Edits to a 77-residue minibinder directed at the helicase RecG

The starting design was a helical minibinder modelled against a sequence from the ATP-dependent DNA helicase RecG of Bacteroidota, possibly a single domain of that protein.

Target sequence: MVVVSELEFRNFKILLWPLPINIEEFIRGRIVENERIEYKKGWNPGSIYRSICAFANDFEDIGGGYIIIGIEENHGRPVLPPVGVSDEEIDRIQREMIGYNNLIRPVYFPKLSIEEVMGKKVLVIWVFSGDARPYEVPEEIKAKGKN

Starting design: MTEEERNRMTLKEAEENSRRDDRAVERAKEVAKKHPEKAKEIKEILELLQEAMATSNKVKSERLHKEIVKRMDEIEQ

Predicted structure:
Amino acid sequence: MVVVSELEFRNFKILLWPLPINIEEFIRGRIVENERIEYKKGWNPGSIYRSICAFANDFEDIGGGYIIIGIEENHGRPVLPPVGVSDEEIDRIQREMIGYNNLIRPVYFPKLSIEEVMGKKVLVIWVFSGDARPYEVPEEIKAKGKN
Amino acid sequence: MTEEERNRMTLKEAEENSRRDDRAVERAKEVAKKHPEKAKEIKEILELLQEAMATSNKVKSERLHKEIVKRMDEIEQ
Repeated sequence: MVVVSELEFRNFKILLWPLPINIEEFIRGRIVENERIEYKKGWNPGSIYRSICAFANDFEDIGGGYIIIGIEENHGRPVLPPVGVSDEEIDRIQREMIGYNNLIRPVYFPKLSIEEVMGKKVLVIWVFSGDARPYEVPEEIKAKGKN
Repeated sequence: MTEEERNRMTLKEAEENSRRDDRAVERAKEVAKKHPEKAKEIKEILELLQEAMATSNKVKSERLHKEIVKRMDEIEQ
């Protein structure tokens, strides 16, 4: 008898699909980080997954949010042009997210897009508010990103 | 206009569909625990779920979810 294991649920791939919005226009139209957009210079799983859970929980009922990796923040404002993310880092982040996404409880799968802003690639994690809150991640994510 | 462009989810549709995807994964976990003898059928459902979660085509997503629900209902009969 073959039994479906927790491992098979852990291996759901993150496939990229395009945002239905123009992220560059969003960024240029904002002077400061608003409550729905968070900028990250680079990949920091602990911080990023805390933000994912915060947006999914959406306790203030703002509709969730977006985390943009590859853009540095200074006093709530995006530093432009973006630092960007390399192709190698994009591939690594996608692989790591497969594992981290499967640790969110209850089940929640954020969406991922690669966007180009001012000639630089950035990663956008878009996090819609969930309907089975509260969402949390276990202690092993809080430590630090793996390299 | 291509068929893919015509059928692309809007932001609001993608939000609603994300919740539907997540609920389907949660149910599949429950069905798998209750019906370990149905492992082959459940693995096929997981393949459909992976495809559903990977598409921004709303027509394809709807068809996949209808099939997923049908197959899970059949297991639970």

The binder lay against a surface made mostly of target loops. Its second helix ran from target P20, W126 and F128, past V107 and F109, to F9, with salt bridges from binder D21 to target K111 and from binder R23 to target D131. Its third helix followed the target's N-terminal segment, with binder L46, L49, Q50 and M53 gathered around target F12. All structures and effects on binding described here were computed predictions, and none was measured. Each mutant was made from the best design so far, the incumbent, and compared with it. Edits always refer to binder residues.

1. M53→V scored far below the starting design. The methionine, in the third helix, had rested against target F12 and F109, and the mutant could not be placed on the target with confidence. Valine is shorter, branches close to the backbone and is less suited to a helix, so it probably could not span the two rings.

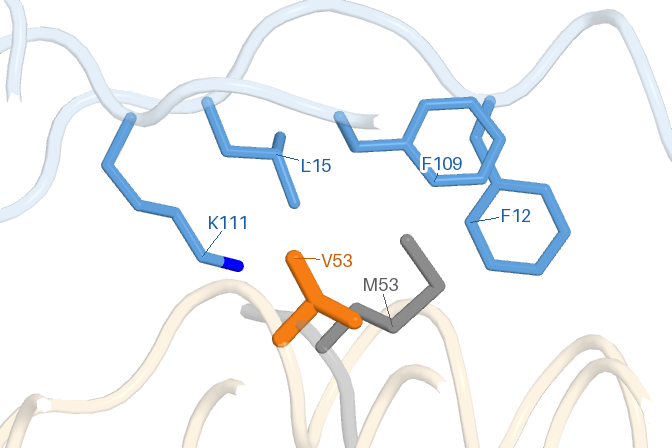
M53→V beside target F12, L15, F109 and K111, with the old side chain in gray, the new one in orange and the target's residues in blue. Each close-up shows one of several predicted models, with close polar atoms joined by dashes; the text counts only contacts that most of the models share.

2. E15→D was predicted to bind far more weakly than the incumbent. The second-helix glutamate had lain against target F128, and no reliable complex emerged without it. Because the charge was unchanged, the likelier causes were aspartate's shorter reach and lower helix propensity.

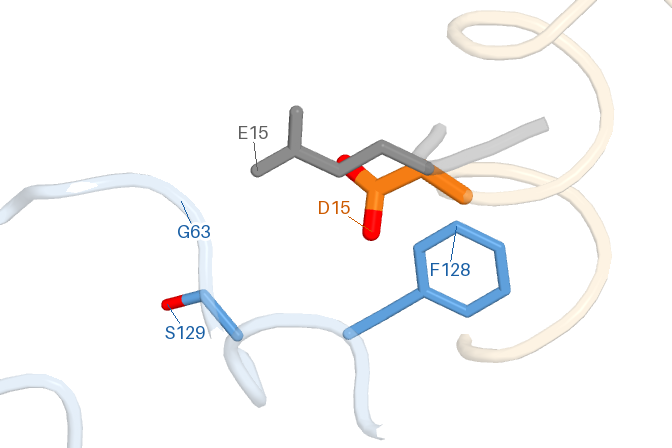
E15→D near target G63, F128 and S129.

3. A28→L/A39→I underperformed by a wide margin in silico. Binder A28, in the second helix, had touched target F9, while A39, in the third, had touched target V2 and V3. The mutant's placement was uncertain. Either larger side chain might have crowded a close approach, but this pair could not show which.

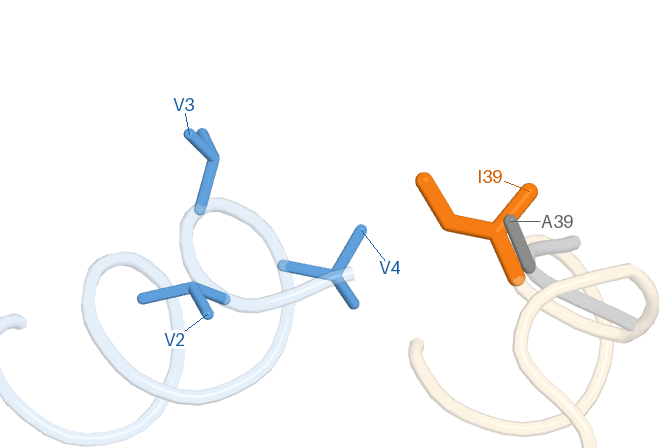
The A39→I edit with target V2, V3 and V4.

4. A28→L alone was also a far poorer predicted binder, and again gave no dependable pose. This edit was therefore sufficient for a large loss, leaving the effect of I39 unknown. The alanine's methyl group had met target F9 directly, and a leucine may have been hard to accommodate there.

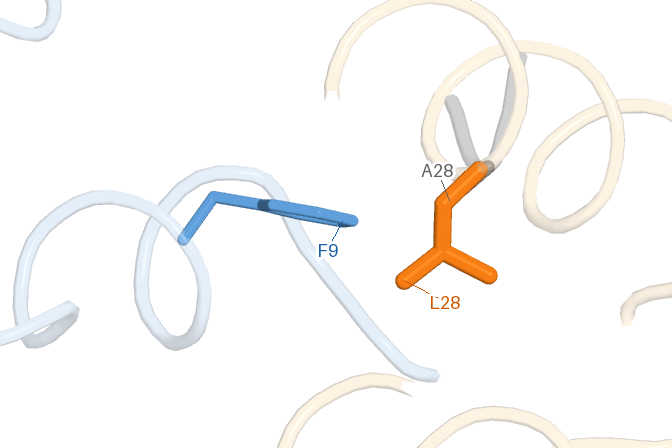
A28→L facing target F9.

5. L46→Q outperformed the starting design by a large margin in silico and became the incumbent. The third-helix leucine had made only nonpolar contacts, with target F9 and F12. Glutamine kept both, added contact with target R10 and formed a hydrogen bond to that residue's backbone. Its methylenes could lie against the rings while its amide engaged the loop's main chain, which plausibly fixed the loop more precisely.

The rest of the interface adjusted. Binder E15 gained contact with target W126, and binder R19 with target F128. Binder R19 lost a hydrogen bond to target S129, D21 its salt bridge to target K111, and A32 its contact with target F9.

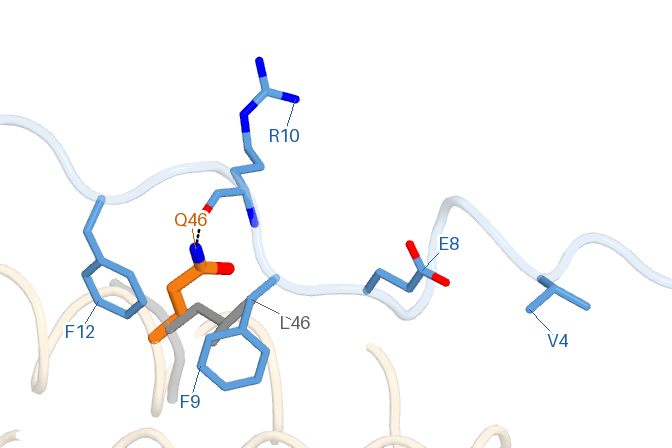
L46→Q among target V4, E8, F9, R10 and F12.

6. L11→W scored below the Q46 incumbent. At the beginning of the second helix, tryptophan retained the leucine's contacts with target P20 and W126 and also reached target Y66. Farther away, binder L49 lost contact with target F12. The larger ring may have shifted the binder slightly, gaining surface at one end at a cost to the central contacts.

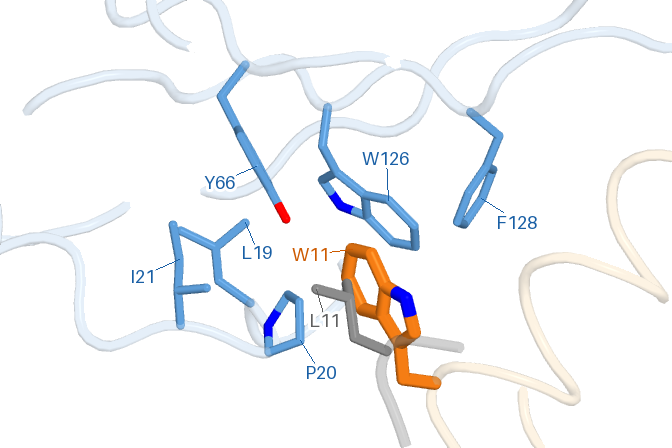
L11→W with target L19, P20, I21, Y66, W126 and F128.

7. A28→L, now combined with the incumbent's Q46, was predicted to bind more weakly, though the loss was smaller than in the original background. This time a pose was obtained, with leucine touching target F9 as alanine had, and the salt bridge from binder D21 to target K111 returned. These contacts did not explain the decline, but leucine had now fared worse than alanine in both backgrounds.

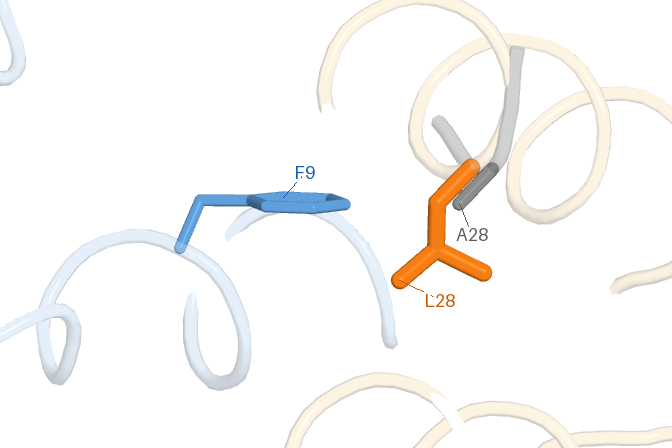
A28→L in the Q46 background, beside target F9.

8. V25→Y/A54→S was a much poorer predicted binder than the incumbent. Binder V25, in the middle of the second helix, had sat among target F12, V107 and F109. Tyrosine kept these neighbours and added target F9, including a hydrogen bond to its backbone, but binder D22 and K29 both lost contact with target V107. At the end of the third helix, A54 had touched target L15, whereas serine only grazed target L15, L16 and W17. The tyrosine may have propped the helix away from V107, although the serine could also have contributed.

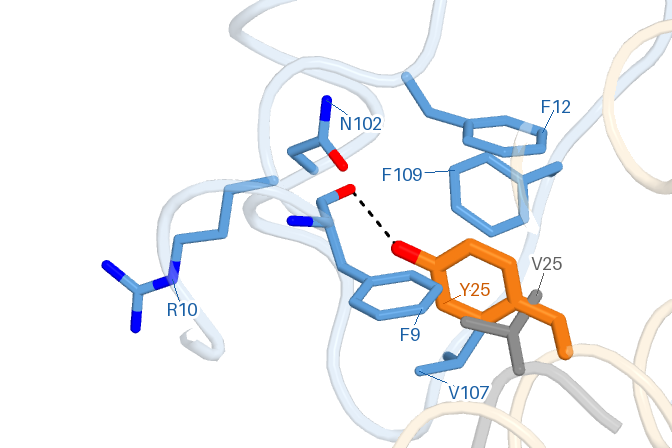
The V25→Y edit among target F9, R10, F12, N102, V107 and F109.

9. S18→K/Q46→Y fell far below the incumbent in silico. Binder S18, in the second helix, had lain against target F128, and Q46 had tied the third helix to the backbone of target R10. The mutant had no well-defined position on the target. A long, charged lysine in place of a small serine and a bulky ring in place of the amide were both plausible causes.

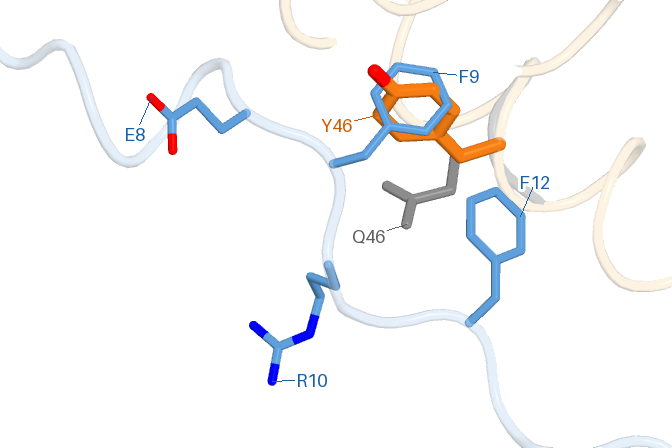
The Q46→Y edit, with the mutant laid onto the earlier design's pose, near target E8, F9, R10 and F12.

10. D22→R was predicted to bind much more weakly. The second-helix aspartate had contacted target V107 and Y108. Arginine retained both, reached target Y135, and formed a hydrogen bond to the backbone of target V107 and a salt bridge with target D131. Binder D21 also regained its bridge to target K111. However, binder E26 lost its own hydrogen bond to the V107 backbone. The arginine may have displaced a better-placed partner, but the added contacts left the size of the loss largely unexplained.

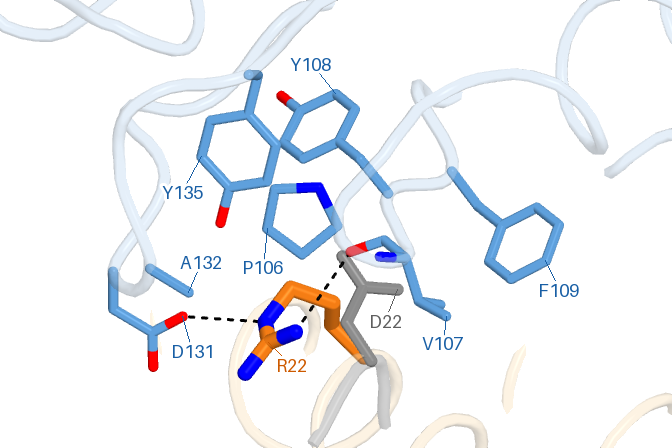
D22→R with target P106, V107, Y108, F109, D131, A132 and Y135.

11. D22→S/E26→D scored far below the incumbent. The original residues, one helical turn apart, had both met target V107, with E26 bonded to its backbone. No trustworthy arrangement was found for the mutant. Shortening both side chains may have left that loop out of reach, although their separate effects were not resolved.

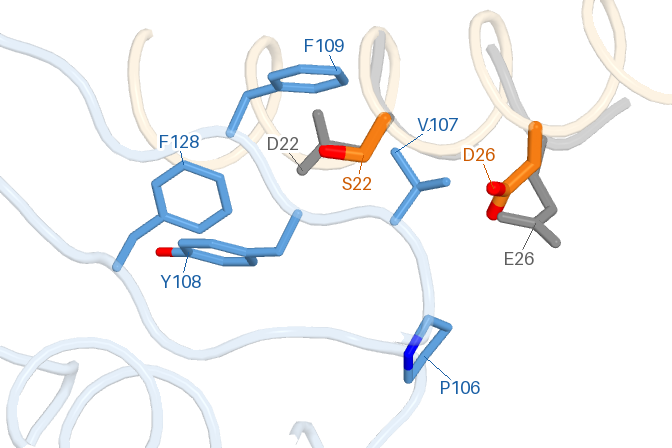
D22→S/E26→D beside target P106, V107, Y108, F109 and F128.

12. A28→V/Q50→L greatly underperformed in silico. Binder A28 had touched target F9, and Q50, in the third helix, had lain against target F12 while hydrogen bonding to the backbone of target K13. The mutant did not dock convincingly. Leucine could not supply that side-chain hydrogen bond, and valine again enlarged position 28, so either edit might have been responsible.

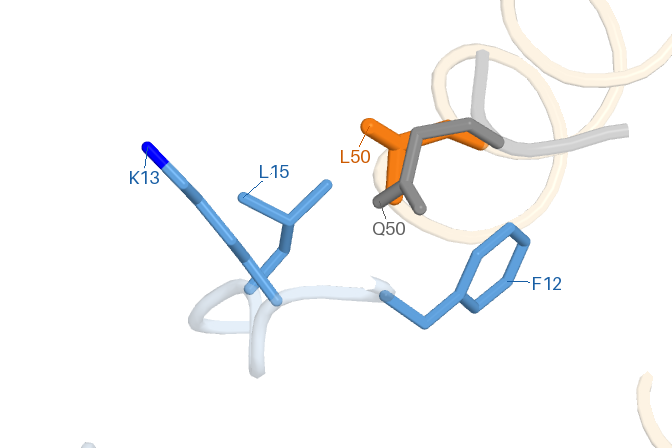
The Q50→L edit near target F12, K13 and L15.

13. E26→Q/S56→A was predicted to bind more tightly and replaced the incumbent. Glutamine preserved the glutamate's contact with target V107 and the hydrogen bond to its backbone, offering the same reach without a charge beside a nonpolar residue. In the loop after the third helix, alanine kept the serine's contact with target W17 and added target P18. Both edits lowered polarity next to hydrophobic surface, which may have helped, but neither was tested alone.

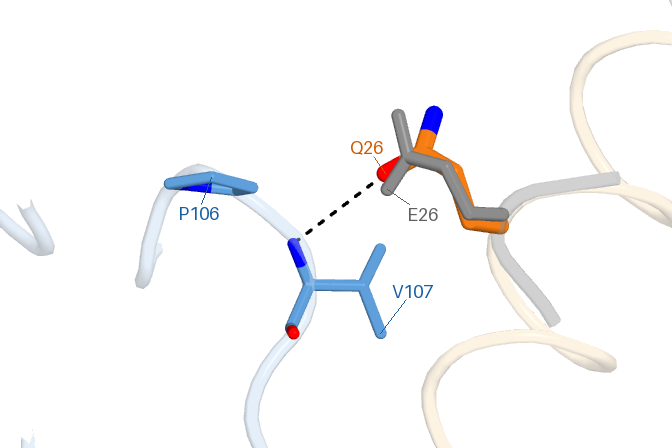
The E26→Q edit beside target P106 and V107.

14. R8→Y/P36→G scored far below the new incumbent. Both edits lay in binder loops. Position 8 only brushed target P18 with either side chain, and position 36 had no stable target contact before or after. Elsewhere, binder M9 gained contact with target W17, I42 lost target F9, and Q46 left target R10 to bond with the backbone of target E8. Replacing a rigid proline with glycine may have loosened the turn that positioned the third helix, though a role for the tyrosine was not excluded.

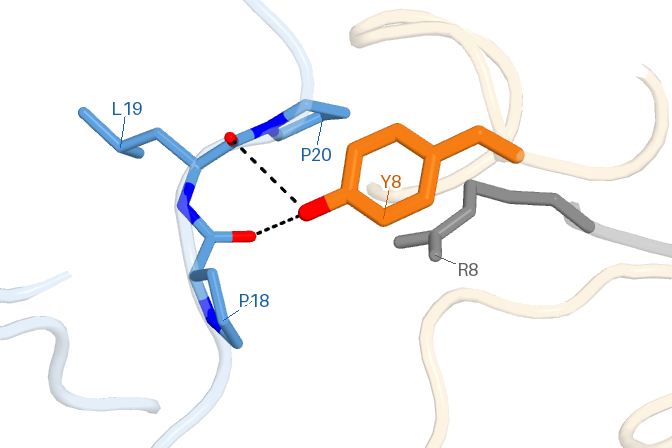
The R8→Y edit near target P18, L19 and P20.

15. Q26→Y/A54→K was a far poorer predicted binder. Tyrosine made no lasting target contact, forfeiting the glutamine's contact and hydrogen bond with target V107, while lysine still touched target L15 as alanine had. Binder M9 gained target W17, but D22 lost a hydrogen bond to the backbone of target F109, and Q46 lost both its bond and its contact with target R10. The loss of three links to the target's main chain offered a likely explanation, without assigning it to one edit.

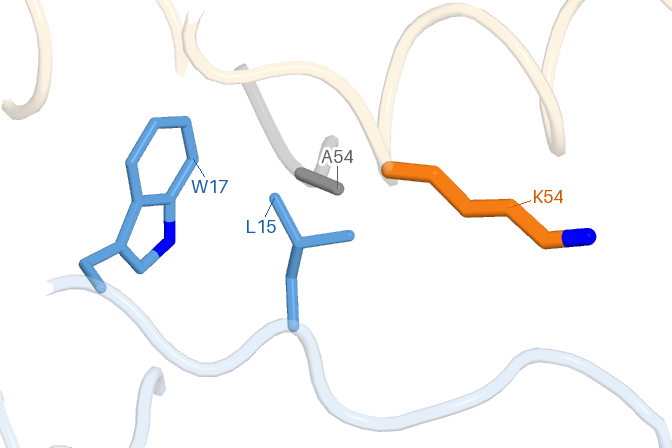
The A54→K edit with target L15 and W17.

16. E37→D/K43→E outperformed the incumbent in silico and was carried forward. Loop position 37 had no persistent target contact with either acid. Binder K43, in the third helix, had paired with target E8 in the starting design but by now sat near the like-charged target R10. Glutamate lay against that arginine and formed a salt bridge with it. Binder R8 also gained a hydrogen bond to the backbone of target P18, and A54 gained target I14, while A56 lost target P18. Turning repulsion into attraction was the likelier source of the gain, although the two edits were not separated.

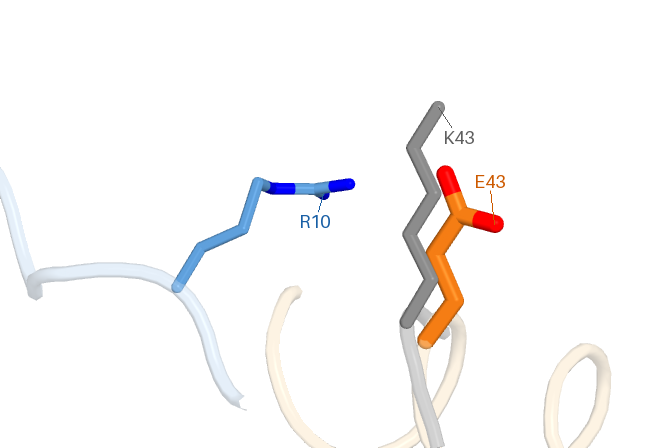
The K43→E edit facing target R10.

17. V25→F/E43→A was predicted to bind far more weakly than the incumbent. Phenylalanine kept the valine's contacts with target F12, V107 and F109 and added target F9. Alanine gave up the salt bridge and had no consistent target contact, and binder Q46 also lost its contact and hydrogen bond with target R10. Release of that arginine could have accounted for the decline, but so could crowding at position 25, where both aromatic replacements had appeared only alongside a second edit.

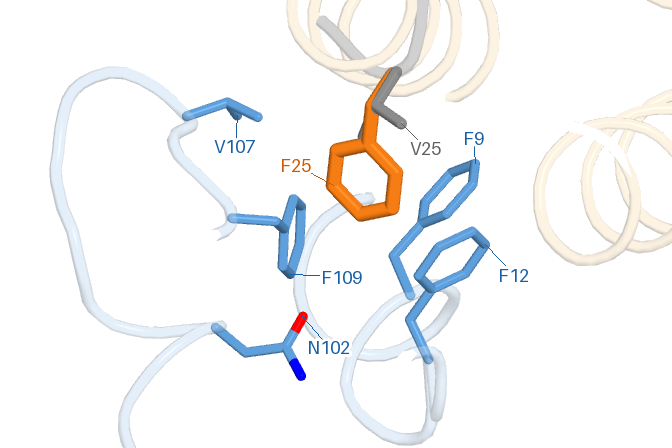
The V25→F edit among target F9, F12, N102, V107 and F109.

The best design overall was mutant 16, which carried E26→Q/E37→D/K43→E/L46→Q/S56→A. It scored far above the starting design, and its interface was predicted with confidence.

Final design: MTEEERNRMTLKEAEENSRRDDRAVQRAKEVAKKHPDKAKEIEEIQELLQEAMATANKVKSERLHKEIVKRMDEIEQ

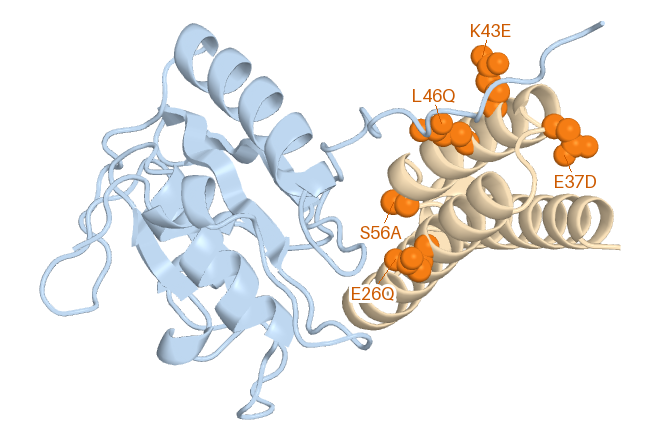
The whole final complex, with the target in pale blue, the binder in pale orange and the side chains that differ from the start as orange spheres.

The predictions favored a binder that covered the hydrophobic patch of target F9, F12, V107 and F109 with closely fitting side chains: a long, flexible methionine at binder position 53, a compact valine at 25 and a small alanine at 28. Around that patch they favored polar side chains able to reach exposed main chain. The clearest case was binder Q46 at target R10, accompanied by binder Q26 at target V107, Q50 at target K13 and D22 at target F109. An acid at binder position 43 suited target R10, and binder L11 and E15 were preferred to tryptophan and aspartate, respectively, near target W126 and F128.

The predictions argued against shortening positions 15 and 53, placing leucine at 28 or placing arginine at 22. With less certainty, since the edits were paired, they also argued against aromatics at 25, 26 and 46 and against removing the proline at 36. Extra contacts from a larger side chain repeatedly failed to improve predicted binding, and each modelled complex in which binder Q46 lost its bond to target R10 scored far below its incumbent.